# Reshaping a nanobody against a predicted nucleotidyltransferase

A glutamate on one of the target's helices sits where CDR1 and CDR2 of the starting nanobody meet. Nearby, CDR3 reaches across a hydrophobic patch and a cluster of aspartates. The target is a predicted nucleotidyltransferase from Sulfobacillus thermosulfidooxidans, possibly a single domain of it.

Target sequence: MLHPVIVQHLDALRALCEQEQISQCVIFGSATRTDFRAGISDVDIIVTFEPDQVVTAFRLSRLAQTISQIVGHSVDLHTWSEIHPKIQSIIKRNGVTIFERRAG

Starting nanobody: QVKLQQSGGGLVQPGGSLRLSCAASESIRYILRMGWYRQAPGNQRELVATITRNGTIIYADSVKGRFTISRDNAKNTVYLQMNNLEPGDTAVYYCNLKQLDLDLRRYHYWGQGTQVTVSS

The predicted pose of the binder on its target:
């Protein structure tokens, strides 16, 4: 289940993913649960870039700021590799993929 | 409860070196990243370096080539080796740990801070 704060901006978020050469974007945490507090809670997002993309600290920071401006909440941006495998499994079951370019 | 105990720091001349350490009181579960931040008087706290669970390292541009972050998982410790120190590196340095639990809740832990002073 995805909180309205995200649903209201899905078209803009998907367009940004296209623009930024993102191959997958997953929302998890409180924005996918009933305990999200509008105006207070952070939005947790995992992004994966296309394989040919250079991923720098500056790029990630700019992307997080841009998403935050779109959704009106602070964004904590993650990559899969930084997340413990046991936590990854939970996110794969309970997270919401809002953009994915690849077909299996 | 995780506590972060910092050590190292002190007074050093320009061009000198210091090594900061930050030890977690217990095994760190489901860590996302550990890192170092610094704050000079009158300034906001700024990122110096981070290292993720999988070993990805990010440095602030102002310290690249001079500072090295590393981690010893067996000792639950992260280090910051600071070489060729400049007066602009003078600040209180803080260790930070970001953790994500099994309920997908985020936690931040901060060390007590360690003064680094670079002056002749």
């Amino acid at each position: 289940m995805l909180h309205p704060v995200i649903v209201q901006h899905l078209d803009a978020l998907r367009a940004l993913c296209e623009q930024e050469q993102i191959s997958q974007c997953v929302i998890f945490g409180s924005a996918t649960r009933t305990d999200f507090r509008a105006g207070i809670s952070d939005v947790d997002i995992i992004v994966t870039f296309e394989p040919d993309q250079v991923v720098t600290a500056f790029r990630l920071s700019r992307l997080a700021q841009t998403i935050s401006q779109i959704v009106g909440h602070s964004v904590d941006l993650h990559t899969w590799s930084e997340i413990h495998p046991k936590i990854q499994s939970i996110i794969k079951r309970n997270g919401v993929t809002i953009f994915e370019r690849r077909a299996g | 409860q995780v506590k972060l105990q910092q050590s190292g720091g002190g007074l050093v001349q320009p061009g000198g070196s210091l090594r900061l350490s930050c030890a977690a009181s217990e095994s760190i579960r489901y860590i996302l990243r550990m890192g170092w931040y610094r704050q000079a008087p009158g300034n906001q706290r700024e990122l110096v370096a981070t290292i993720t669970r999988n070993g990805t390292i990010i440095y602030a541009d102002s310290v690249k080539g001079r500072f090295t972050i590393s981690r010893d998982n067996a000792k639950n410790t992260v280090y910051l080796q600071m070489n060729n120190l400049e007066p602009g590196d003078t600040a209180v340095y803080y260790c930070n740990l970001k953790q994500l639990d099994l309920d997908l809740r985020r936690y931040h832990y901060w060390g007590q801070g360690t003064q680094v002073t670079v002056s002749s």

All structures and outcomes here come from computation, not experiment. Residues are numbered sequentially along each chain, not by an antibody scheme. Each design is built on and compared with the reference, meaning the best design so far.

## Y30F

Problem: How does Y30F affect the predicted favourability of binding?

Solution: It is essentially unaffected. In the binder's CDR1, Tyr30 rests against the target's His84, Lys86 and Ile87, and phenylalanine keeps those partners. The hydroxyl therefore seems to add little. The reference keeps Tyr30.

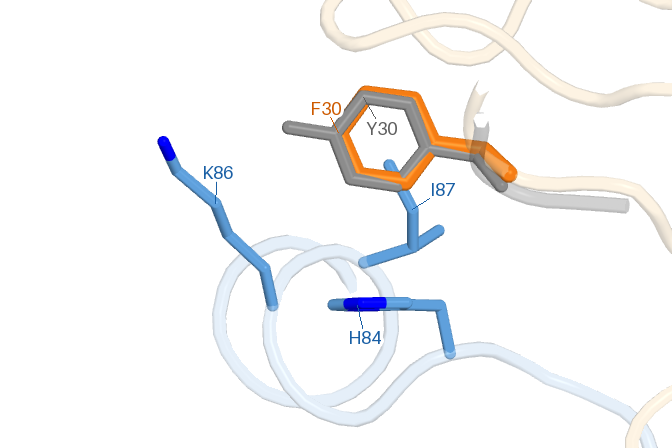
Y30F beside the target's His84, Lys86 and Ile87, with the old side chain gray, the new one orange and target residues blue. In every panel, a dashed line is a polar contact in that particular model; the text goes by what most predictions agree on, which may be fewer bonds.

## L32R

Problem: What is the binding consequence of L32R?

Solution: Predicted binding is greatly reduced. Leu32 in CDR1 lies against the target's His78 and Ile83, whereas the arginine variant has no reliable modelled pose. A long, charged side chain probably fits poorly in this partly nonpolar spot. Leu32 stays.

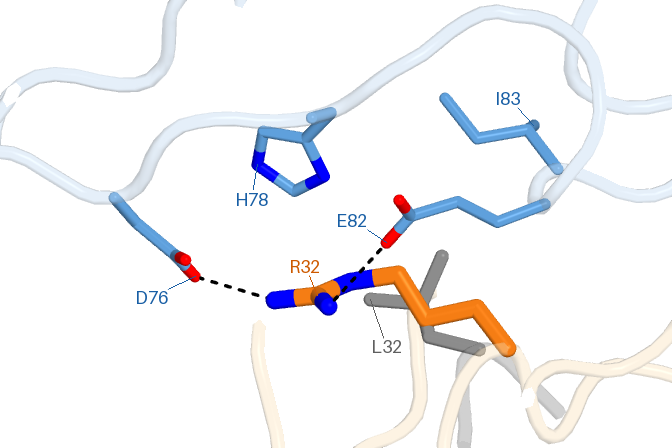
L32R with the target's Asp76, His78, Glu82 and Ile83.

## R33F/R106H

Problem: How does R33F/R106H bind compared with the reference?

Solution: It is predicted to bind more weakly. The binder's Arg33, in CDR1, forms a salt bridge with the target's Glu82, while phenylalanine finds no lasting partner. In CDR3, Arg106 pairs with the target's Asp42, Asp44 and Asp76. Histidine still touches the last two and hydrogen-bonds to Asp44, but the salt bridges vanish. Losing positive charge against an acidic surface is a likely cause, though the changes cannot be separated. Neither is kept.

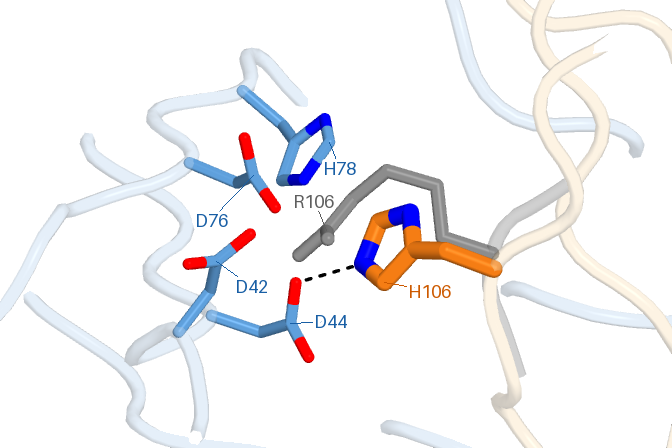
R106H with the target's Asp42, Asp44, Asp76 and His78.

## L104N

Problem: Assume L104N is introduced. Is binding predicted to drop?

Solution: Yes, it is predicted to drop. Leu104 in CDR3 nestles against the target's Phe28, Ile90 and Ile91. Asparagine instead hydrogen-bonds to the target's Thr32 and Gly29 backbone and touches Asn94, while other contacts rearrange. The polar bonds apparently do not repay the lost hydrophobic packing, so Leu104 remains.

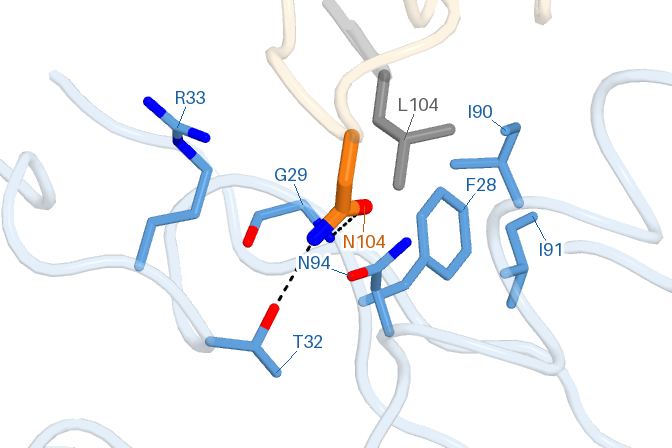
L104N with the target's Phe28, Gly29, Thr32, Ile90, Ile91 and Asn94.

## D101R/D103F/L104S

Problem: How does D101R/D103F/L104S affect the predicted favourability of binding?

Solution: It goes down sharply. In the reference's CDR3, Asp101 grazes the target's Ile87, the Asp103 backbone hydrogen-bonds to the target's Arg33, and Leu104 covers the hydrophobic patch. The variant cannot be placed with confidence. Losing the leucine may contribute, as with L104N, but the charge reversal and the bulky new ring could also matter. All three changes are dropped.

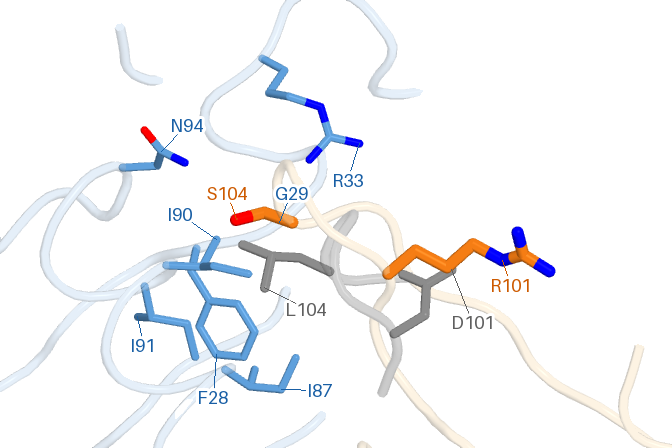
L104S and D101R with the target's Phe28, Arg33, Ile87, Ile90 and Ile91.

## L102I/D103E

Problem: What is the binding consequence of L102I/D103E?

Solution: Predicted binding is about unaltered. Leu102 in CDR3 touches the target's Lys86, Ile87 and Ile90, while isoleucine reaches only Ile90. The binder's Glu103 keeps the hydrogen bond to the target's Arg33, which uses the binder's backbone and needs no particular side chain. These conservative changes seem tolerated together, but the reference stands.

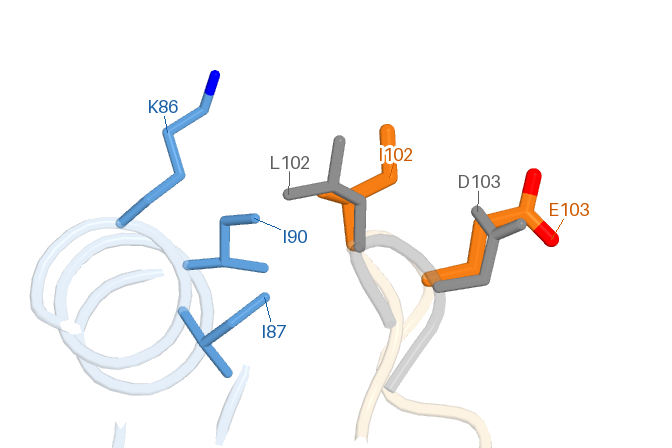
L102I and D103E with the target's Lys86, Ile87 and Ile90.

## Y30P

Problem: How does Y30P bind compared with the reference?

Solution: It is predicted to bind far more weakly. The binder loses the ring that lay on the target's His84, Lys86 and Ile87, and no dependable pose emerges. Since phenylalanine was tolerated, the missing aromatic surface may be responsible, although proline could also distort CDR1. Tyr30 is retained.

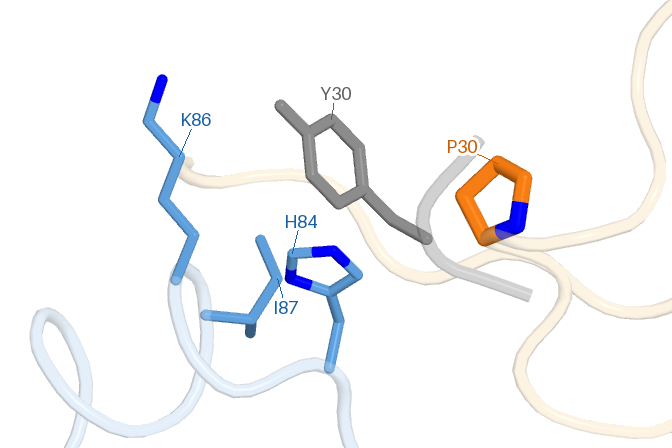
Y30P, laid onto the reference's pose, with the target's His84, Lys86 and Ile87.

## D103G

Problem: Assume D103G is introduced. Is binding predicted to drop?

Solution: No, it is predicted to rise. Glycine preserves the backbone hydrogen bond from CDR3 to the target's Arg33, while the binder's Leu100 and Leu102 slip off the target's Ile87. These contacts do not explain the gain. Glycine may let the loop take a shape that other residues disfavour. This design becomes the reference.

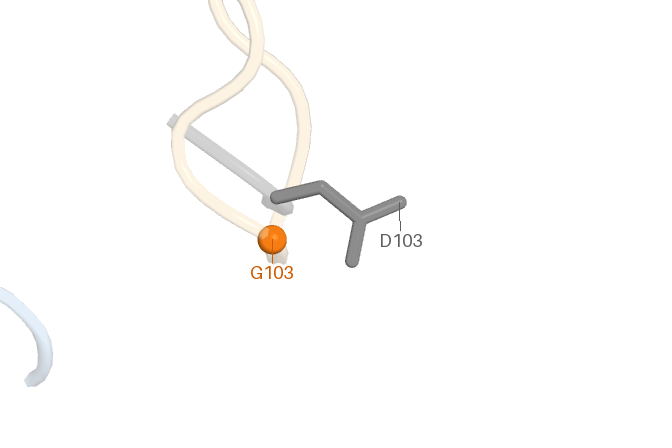
D103G, with no target residue close enough to be drawn.

## G103A

Problem: How does G103A affect the predicted favourability of binding?

Solution: It goes down. The binder's Ala103 only brushes the target's Arg33, losing glycine's backbone hydrogen bond, and the binder's Arg29 comes near the like-charged Lys86 of the target. That a mere methyl group matters supports the idea that this part of CDR3 benefits from glycine's freedom. Gly103 stays.

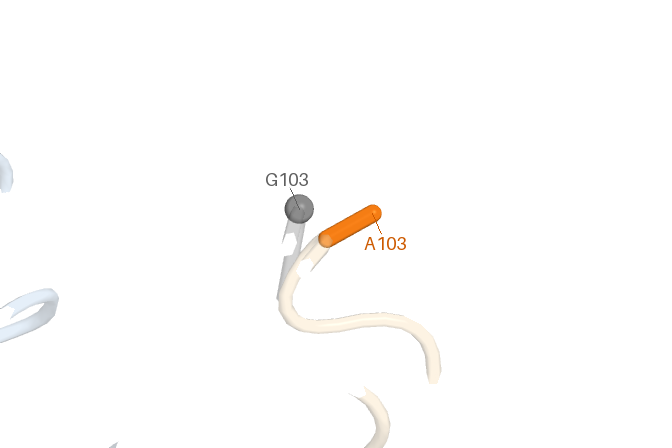
G103A, with no target residue near enough to be shown.

## R33I/T52K

Problem: What is the binding consequence of R33I/T52K?

Solution: Predicted binding is roughly unchanged. In the current reference, the binder's Arg33 forms salt bridges with the target's Asp76 and Glu82 and a hydrogen bond with His78. Isoleucine loses all of these, and the binder's Arg53 loses its hydrogen bonds to the target's backbone. In CDR2, however, Lys52 adds a salt bridge to Glu82, which threonine only leaned against. One positive charge may be standing in for another. Neither change is adopted.

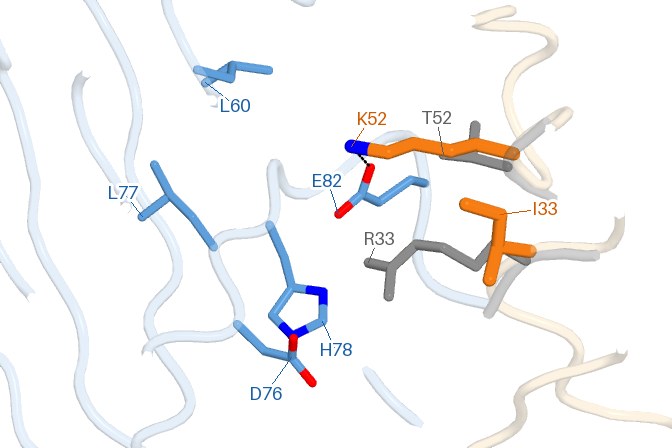
R33I and T52K with the target's Leu60, Asp76, Leu77, His78 and Glu82.

## T56R/L100I/R106K

Problem: How does T56R/L100I/R106K bind compared with the reference?

Solution: It is predicted to bind more tightly. Thr56 in CDR2 has no stable partner, whereas arginine reaches the target's Leu60 and forms a salt bridge with Glu82, which the binder's Arg33 gives up. In CDR3, position 100 moves from the target's Phe28 to Ile87, Lys106 keeps the salt bridges to Asp42, Asp44 and Asp76, and Gly103 loses its backbone hydrogen bond. The added reach and charge of Arg56 plausibly help, but no change is isolated. All three enter the new reference.

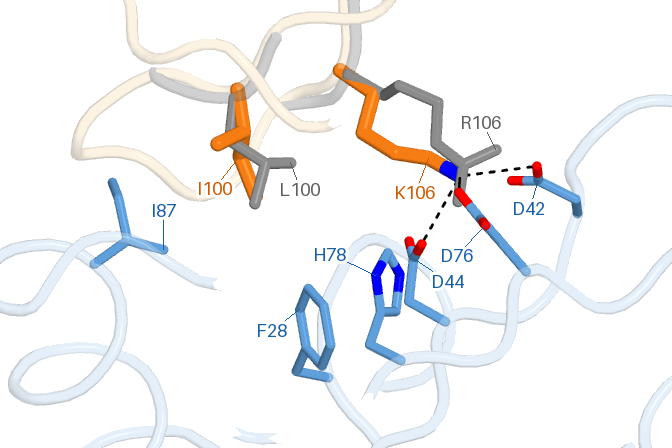
R106K and L100I with the target's Phe28, Asp42, Asp44, Asp76, His78 and Ile87.

## R53K/K98H

Problem: Assume R53K/K98H is introduced. Is binding predicted to drop?

Solution: No, it is predicted to stay about level. Arg53 in CDR2 lies along the target's Glu82, Ile83 and His84, while lysine merely skims Glu82. In CDR3, histidine gives up the salt bridge from Lys98 to the target's Asp76. The binder's Thr52 gains a hydrogen bond to Glu82, so the losses may be offset or simply minor. The reference is unchanged.

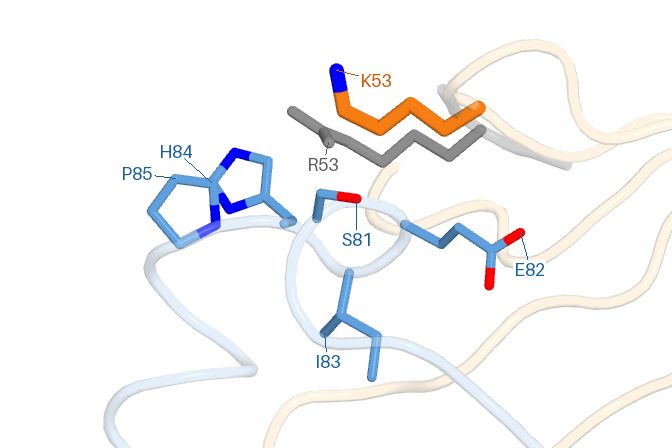
R53K with the target's Ser81, Glu82, Ile83, His84 and Pro85.

## I100L/L102F/R105Y

Problem: How does I100L/L102F/R105Y affect the predicted favourability of binding?

Solution: It goes down. In CDR3, Leu100 adds the target's Phe28 to its Ile87 contact, and Phe102 spreads from Ile90 onto Lys86 and Ile87. Tyr105 rests on the target's Arg33, removing a close approach of like charges. Elsewhere, the binder's Arg53 leaves the target's Ile83 and Thr52 hydrogen-bonds to Glu82. These mostly attractive contacts do not account for the decline, and the changes are discarded.

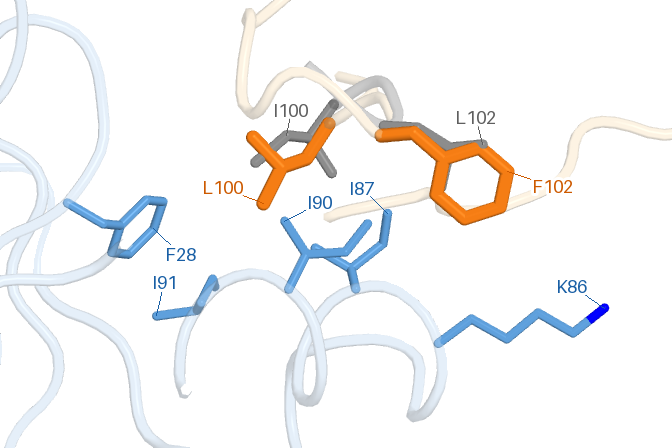
L102F and I100L with the target's Phe28, Lys86, Ile87, Ile90 and Ile91.

## Y30R/R53Y

Problem: What is the binding consequence of Y30R/R53Y?

Solution: Predicted binding is much reduced. The binder's Arg30 still touches the target's His84 and Ile87, but no longer Lys86. Tyr53 keeps the old arginine's contacts with the target's Glu82, Ile83 and His84 and adds Pro85. The swap removes a ring from position 30, puts positive charge near Lys86 and withdraws it from beside Glu82, any of which could hurt. Neither change is carried forward.

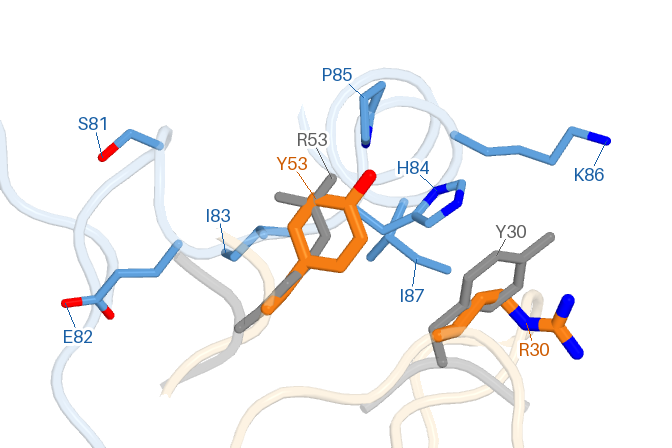
R53Y and Y30R with the target's Glu82, Ile83, His84, Pro85, Lys86 and Ile87.

## I28V/H108T

Problem: How does I28V/H108T bind compared with the reference?

Solution: It is predicted to bind more tightly. Neither position 28 in CDR1 nor 108 in CDR3 holds a steady contact with the target, before or after. The binder's Thr52 gains a hydrogen bond to the target's Glu82, and Lys98 loses its salt bridge to Asp76. The contacts offer no clear explanation, though the smaller side chains may alter how the loops settle. This design becomes the reference.

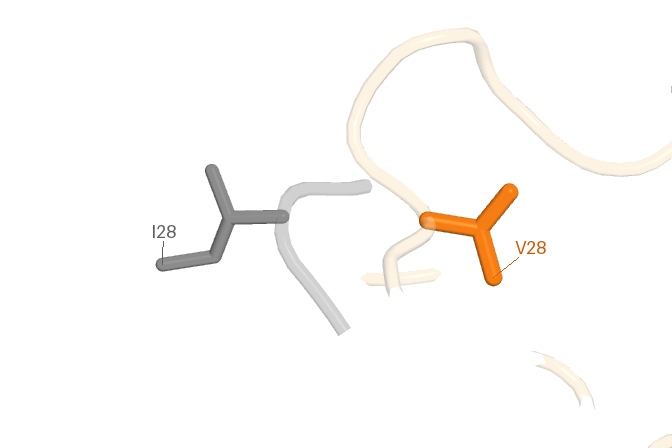
I28V, with the old binder laid onto the new pose and no target residue close enough to be drawn.

## I57L/I58N

Problem: Assume I57L/I58N is introduced. Is binding predicted to drop?

Solution: No, it is predicted to hold roughly level. In CDR2, position 57 grazes the target's Ala57 as either isoleucine or leucine, and Asn58 loses the faint touch of Ile58 on the target's Ser61. This rim of the interface seems to contribute little, and the reference stays.

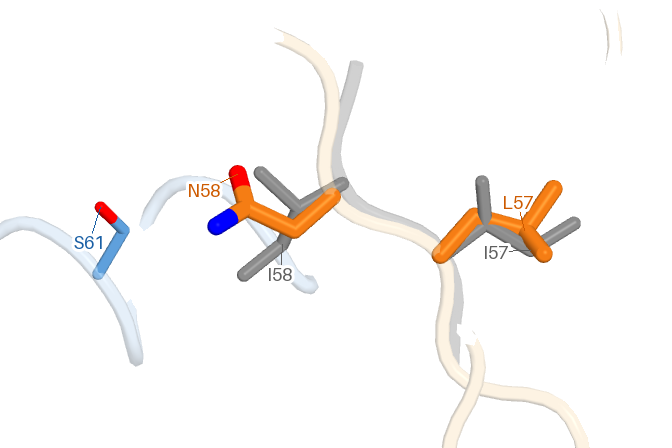
I57L and I58N with the target's Ser61.

## The final design: I28V/T56R/L100I/D103G/R106K/H108T

The best design carries these six changes. It is predicted to bind far better than the start, and its interface is modelled with confidence.

Final sequence: QVKLQQSGGGLVQPGGSLRLSCAASESVRYILRMGWYRQAPGNQRELVATITRNGRIIYADSVKGRFTISRDNAKNTVYLQMNNLEPGDTAVYYCNLKQIDLGLRKYTYWGQGTQVTVSS

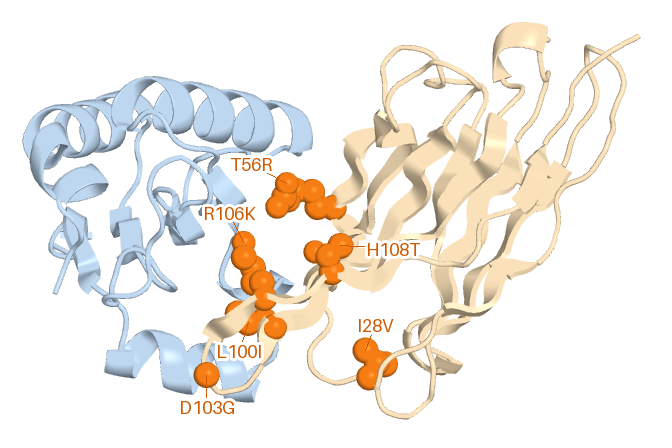
The whole final complex, with the target pale blue, the binder pale orange and side chains that differ from the start as orange spheres.

## What this target wants from a binder

The predictions favour nonpolar cover for the target's hydrophobic surfaces. That means an aromatic ring at binder position 30 against His84, Lys86 and Ile87, leucine at 32 against His78, and leucine at 104 against Phe28, Ile90 and Ile91. Aliphatic side chains at binder positions 100 and 102 complete the cover on Ile87 and Ile90.

They also favour positive charge facing the target's acids. In the final model, the binder's Lys106 meets Asp42, Asp44 and Asp76, its Arg33 meets Asp76, and its Arg56 meets Glu82, supported by Thr52, Arg53 and Asn54. Glycine is preferred at binder position 103, probably for the shape of the loop.

In the binder, the predictions argue against proline at 30, arginine at 32, alanine in place of Gly103 and a small polar residue at 104. They also argue against removing the charges at 33 and 106 together, or exchanging the ring at 30 with the charge at 53. Extra contacts alone do not guarantee better predicted binding, and changes away from the contact surface can still improve it.